The target is the PTS system fructose-specific IIA/IIC component from Granulicatella balaenopterae.

Target sequence: MINQQLIFIDIDAHTKEEVFEYIAKVAVNNGIVNQTSIIIEGLHYRESLSTTGMIDGFAIPHAEVADLKESVVIIIKLKEEIDWESLDGEKIKFIVAMLVDKDSKNKEHLTTLSTIAKILMKQENRDLLHKANNQEEIYTIFEKLL

Starting binder sequence: NNFEDELNDAVIDAIVENDDGSKEKTWKATLKAYKKVIKKLKKKAKKKEEEDEDEEITEEEFEKMKKKMKRKMIFLFNLFL

Here is the predicted structure of the unmutated complex.
């Protein structure tokens, strides 16, 4: 479930922490939560367990968040790649962030995370996303693959 | 490439299919899926060696590739937990 309005391109963030702050700002601006701190704390907690930096410039930061009004996916393509302690040691440029309600009874987040992980572990899909130059292209790629 | 994709899909499927089990049960299922794909890869490499003597993967190269794929399995296991 991808919302085209939650896809951001050429974002000028330089650290993982700045990306987390951006994700939280987007969540507040879209009425998903009331305060950025709950998002930032959740993302840091999940990241502390193991890196969410994947391969070939992709990261999948995610968090279970209390009092989340709806589960959301936020997609960010950075202007410049940044360090994220990724699996392959490469810098990250493309972020697919997932925020889910902590008290969710269904396994929607598990299904969504597994689907996104399968997409991003395939080189042909990563190549398409790296070449995308706008929000609509990214949205179309994900909608076709989901 | 195809074997890496097959491994990643099999590992992810094993994790998801065993999510309501214990962490130990999920790990065992994940490892079983990994081993099955690695065995398939080794069998295919041996068959190619018997039919075509042009180039073969050294034991060192195979172990290096296997180690890299094991890291991906561990990453995926931890991603869902």
């Amino acid at each position: 479930m991808i919302n085209q309005q939650l896809i951001f391109i050429d974002i000028d963030a330089h650290t993982k922490e700045e990306v987390f702050e951006y994700i939280a700002k987007v969540a507040v601006n879209n009425g998903i939560v009331n305060q950025t701190s709950i998002i930032i704390e959740g993302l840091h907690y999940r990241e502390s367990l193991s890196t969410t930096g994947m391969i070939d410039g992709f990261a999948i930061p995610h968090a279970e968040v209390a009092d989340l009004k709806e589960s959301v996916v936020i997609i960010i393509k950075l202007k410049e790649e940044i360090d994220w302690e990724s699996l392959d040691g490469e810098k990250i440029k493309f972020i697919v962030a997932m925020l889910v309600d902590k008290d969710s009874k269904n396994k929607e987040h598990l299904t969504t995370l597994s689907t996104i992980a399968k997409i991003l572990m395939k080189q042909e899909n990563r190549d398409l996303l790296h070449k995308a130059n706008n929000q609509e292209e990214i949205y179309t790629i994900f909608e076709k693959l989901l | 490439n195809n074997f890496e994709d097959e491994l990643n899909d099999a590992v992810i499927d094993a994790i998801v299919e065993n999510d309501d089990g214990s962490k130990e049960k999920t790990w065992k299922a994940t490892l079983k899926a990994y081993k099955k794909v690695i065995k398939k890869l080794k069998k295919k490499a041996k068959k190619k060696e018997e039919e075509d003597e042009d180039e073969e993967i050294t034991e060192e190269e195979f172990e290096k590739m296997k180690k890299k794929m094991k890291r991906k399995m561990i990453f995926l296991f931890n991603l869902f937990l």

All structures and binding effects described here are computed predictions, not experimental measurements.

## Step 1: F75→Y/L76→A

F75→Y/L76→A is expected to give a much weaker binder than the template, initially the starting design. In the binder's third helix, F75 lies against target T51, T52, G53, M54 and L87, and L76 against target M121. The variant cannot be placed reliably. Either the added hydroxyl or the shortened side chain could disturb this packing.

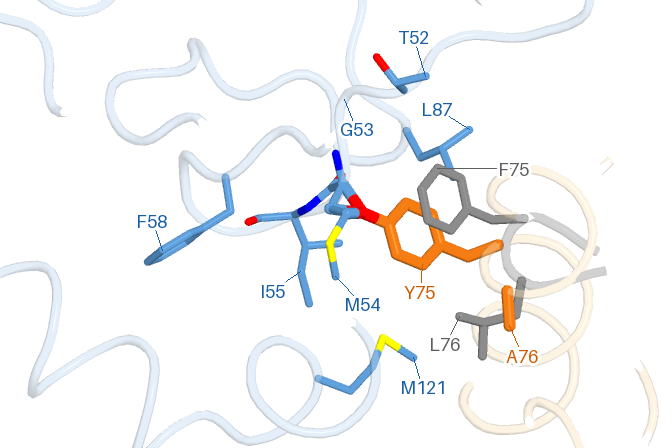
F75→Y/L76→A near target G53, M54, L87 and M121, with old side chains gray, new ones orange and target residues blue. Only one of the repeated predictions is pictured each time, with dashes for its possible hydrogen bonds; the text follows the consensus of the predictions, so the two can differ.

## Step 2: I12→V

With I12→V, the design is expected to bind much more weakly. I12, in the binder's first helix, rests on target S114, A117 and K118. Valine, one carbon smaller, no longer reaches A117 and probably leaves a gap.

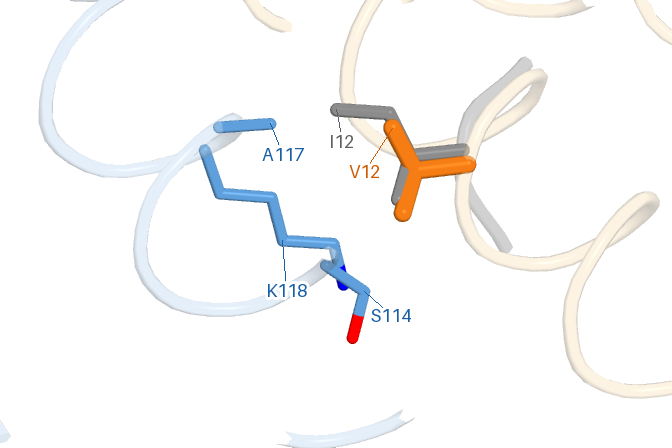
I12→V with target S114, A117 and K118.

## Step 3: L79→E

A much weaker binder is also expected from L79→E. The binder's L79 contacts target I60, H62 and L113, while its backbone hydrogen-bonds to target R46 and H62. Glutamate yields no dependable binding geometry, plausibly because a charge is costly in these largely nonpolar surroundings.

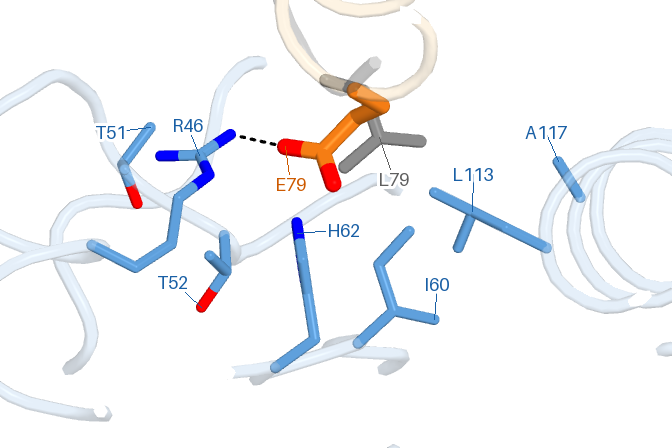
L79→E with target R46, I60, H62 and L113.

## Step 4: D5→N/I12→V

The D5→N/I12→V variant is expected to be a weaker binder. In the first helix, N5 touches target K122 as D5 does, while V12 again misses target A117. The penalty is milder than for I12→V alone, suggesting that asparagine partly compensates.

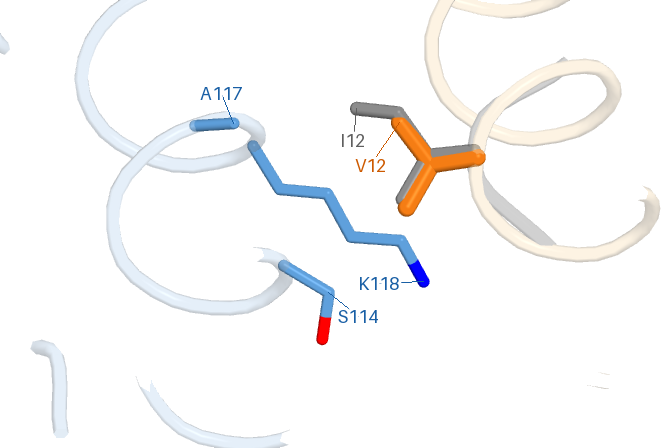
I12→V beside target S114, A117 and K118.

## Step 5: I12→F

I12→F is expected to weaken binding greatly. Isoleucine's fit against target S114, A117 and K118 gives way to an uncertain placement. The rigid ring may be too bulky for this stretch of target helix.

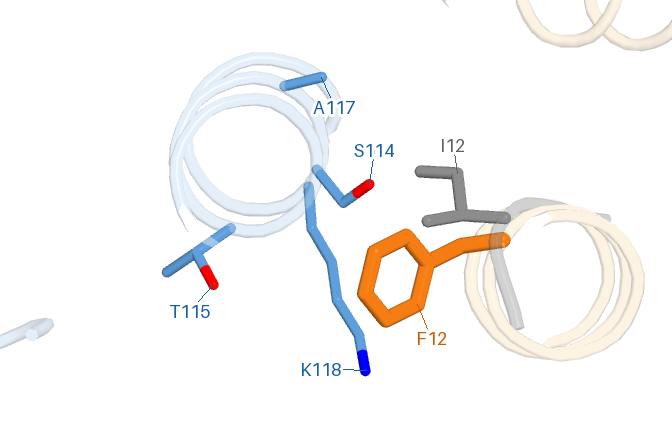
I12→F with target S114, T115, A117 and K118.

## Step 6: I12→M

The I12→M design is likewise expected to be a much weaker binder, and its position on the target is unresolved. Methionine is close to isoleucine in size but unbranched and flexible, so the surface around target A117 seems to select for shape as well as hydrophobicity.

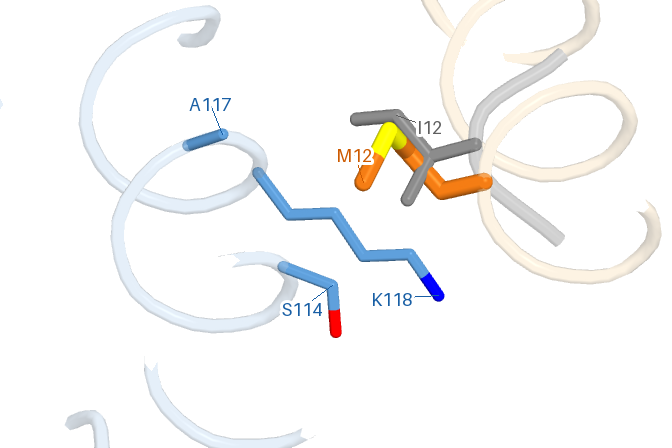
I12→M with target S114, A117 and K118.

## Step 7: N8→V

N8→V is expected to produce a stronger binder and becomes the template. Both side chains reach from the binder's first helix to target M121. The partner is the same, but valine's nonpolar surface probably suits methionine better than an amide that must shed water to pack there.

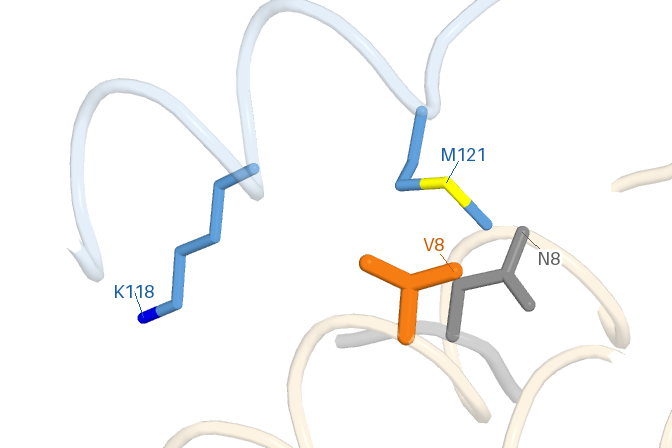
N8→V with target K118 and M121.

## Step 8: N78→Y

N78→Y leaves predicted binding about the same and is not kept. The backbone hydrogen bond from this third-helix position shifts from target R46 to S50, and binder D5 gains contact with target K122. The ring adds no steady packing of its own, which may explain the lack of benefit.

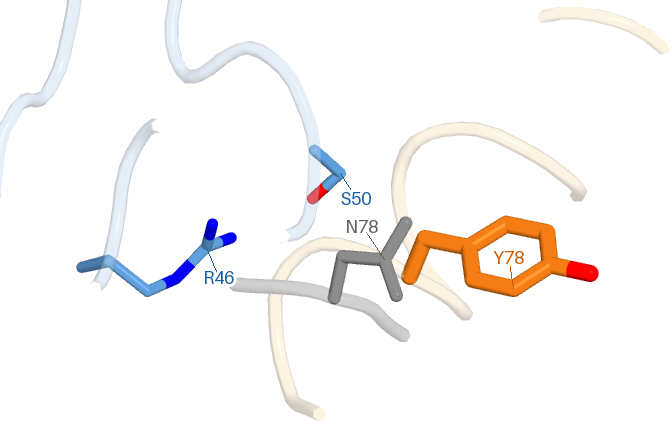
N78→Y with target R46 and S50.

## Step 9: D5→N/L81→Q

A stronger binder is expected from D5→N/L81→Q, and both substitutions join the template. D5 only grazes target M121 and K122 in the preceding template, whereas N5 settles against K122 and hydrogen-bonds to target E124. An amide can donate to that carboxylate, which aspartate would tend to repel. At the binder's C-terminus, L81 has no lasting target contact and Q81 merely brushes target R46 and L49. The contacts point toward N5, but neither substitution is tested alone.

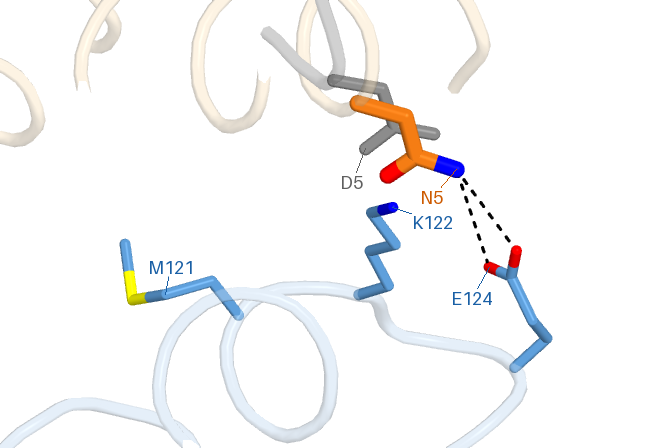
D5→N with target M121, K122 and E124.

## Step 10: I12→V

On the updated template, I12→V is again expected to give a weaker binder. Position 12 keeps target S114 and K118 but loses A117. Binder V8 picks up a contact with K118, apparently not enough to compensate.

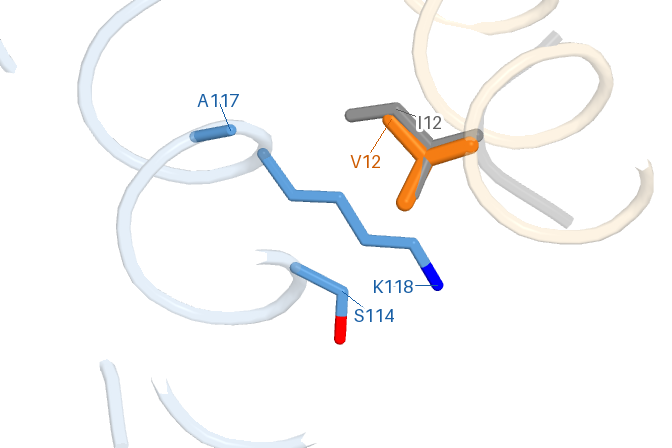
I12→V next to target S114, A117 and K118.

## Step 11: L7→A

L7→A lowers the expected binding strength. Neither residue at this first-helix position touches the target consistently, and binder D9 even gains packing against target K118, so the contacts do not explain the result. Leucine may help support the binder's own fold.

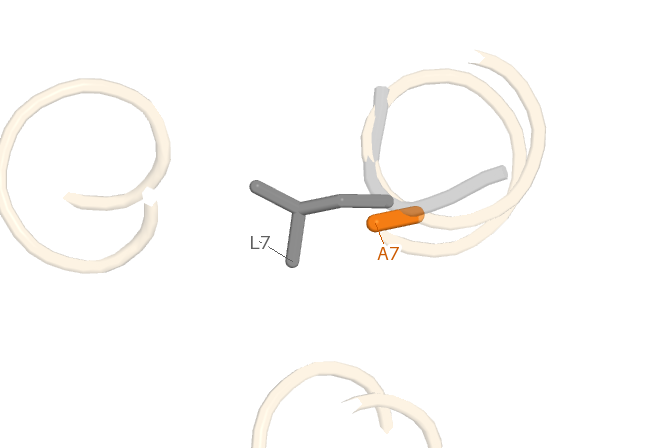
L7→A, with no target residue close enough to be drawn.

## Step 12: D19→Y

The D19→Y variant is expected to bind about as well as the template, which is retained. D19, in a binder loop, forms a salt bridge with target K107 and touches target L110. Tyrosine keeps only the L110 contact, so the salt bridge appears dispensable, at least with a ring in its place.

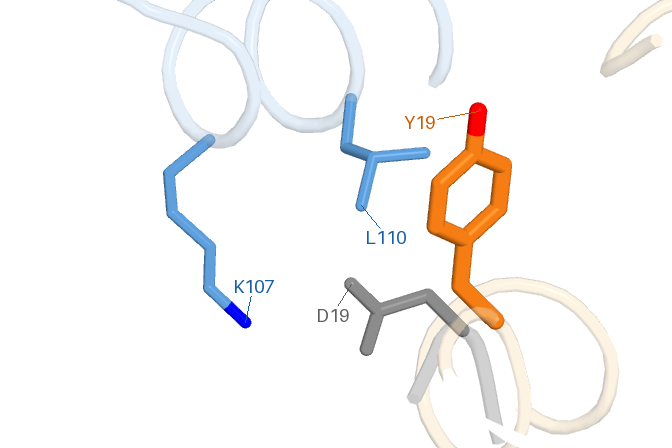
D19→Y with target K107 and L110.

## Step 13: L79→A/F80→Y

Together, L79→A/F80→Y are expected to make a much weaker binder. A79 keeps the backbone hydrogen bond to target H62 but loses the one to R46, along with all packing against I60, H62 and L113. Y80 retains phenylalanine's contacts with target L110, L113 and S114 and adds hydrogen bonding to S114, including its backbone.

Nearby, binder F75 gains target T52 and I60, while binder V16 loses target L110 and binder N78 loses its bond to target S50. The space vacated by leucine is a plausible cause, though tyrosine may contribute.

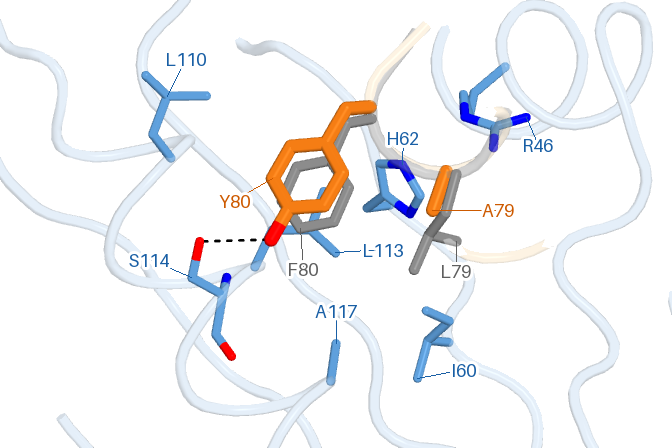
L79→A/F80→Y with target R46, I60, H62, L110, L113 and S114.

## Step 14: D19→N/F80→Y

Much weaker binding is also predicted for D19→N/F80→Y. N19 stays against target L110 but lacks the salt bridge to K107. Y80 again hydrogen-bonds to target S114, now packing only against L110 and L113. Binder F75 gains target T52, and binder N5 loses its bond to target E124. Since D19→Y gives up the same salt bridge at little predicted cost, the hydroxyl at position 80 is the likelier cause, although it is never tested alone.

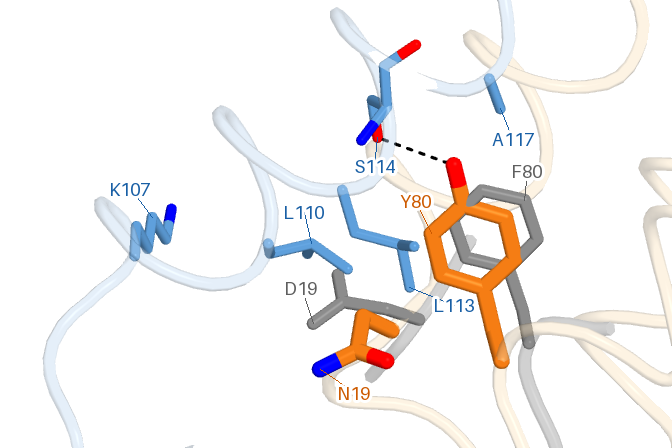
D19→N/F80→Y with target K107, L110, L113 and S114.

## Step 15: L79→K

L79→K is expected to be a much weaker binder, with no well-defined arrangement on the target. As with glutamate, a charged group replaces the leucine that meets target I60, H62 and L113. This patch appears to tolerate neither sign of charge.

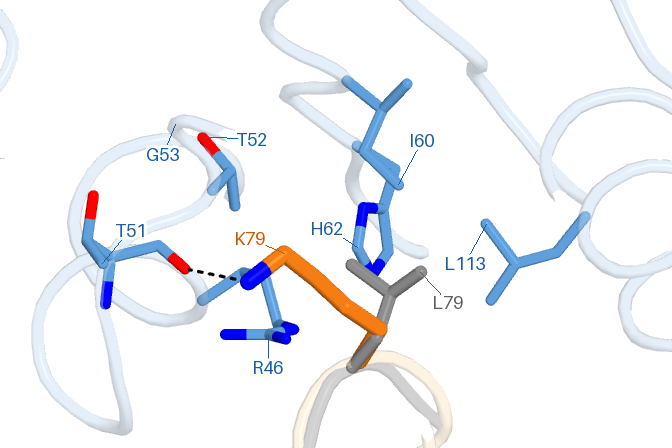
L79→K with target R46, I60, H62 and L113.

## Step 16: F3→L

Expected binding is essentially unchanged by F3→L, and the template keeps F3. Neither side chain, near the start of the binder's first helix, makes persistent contact with the target, consistent with a position outside the interface.

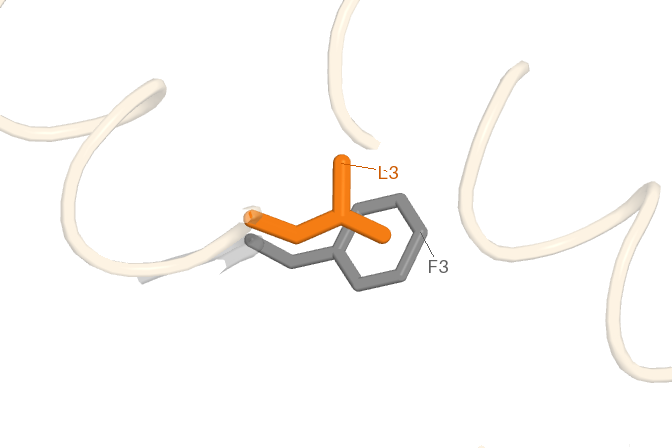
F3→L, with no target residue near enough to be shown.

## What the predictions favor

The best design carries D5→N/N8→V/L81→Q. It has a confidently modelled interface and is expected to be a much stronger binder than the starting design.

Final binder sequence: NNFENELVDAVIDAIVENDDGSKEKTWKATLKAYKKVIKKLKKKAKKKEEEDEDEEITEEEFEKMKKKMKRKMIFLFNLFQ

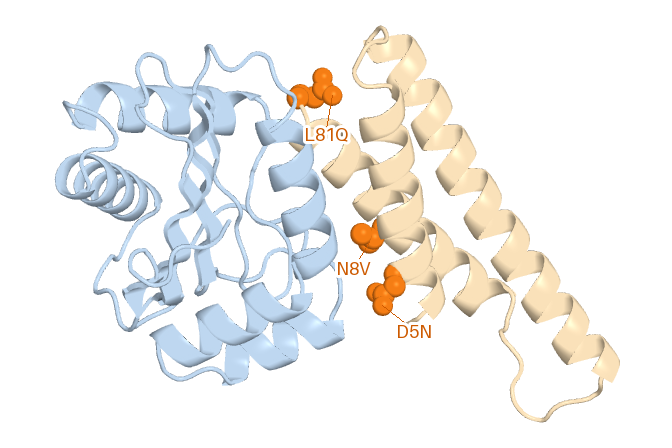
The final complex, with the target pale blue, the binder pale orange and side chains that differ from the start as orange spheres.

The predictions favor closely fitted nonpolar side chains on the binder's first and third helices. Position 12 does best with isoleucine against target S114, A117 and K118, position 8 with valine against target M121, and position 79 with leucine against target I60, H62 and L113. F75, L76 and F80 are also worth retaining, although the evidence comes only from paired substitutions.

Around this core, the favored design has a neutral amide at position 5 near target E124, together with glutamine at 81. Binder D9 and D13 form salt bridges with target K122 and K118, but their importance is untested. Positions 3, 19 and 78 tolerate the single replacements tried.

The predictions argue against smaller, bulkier or unbranched replacements at position 12, charge at 79, alanine at 7 and probably tyrosine at 80, despite its added hydrogen bonding.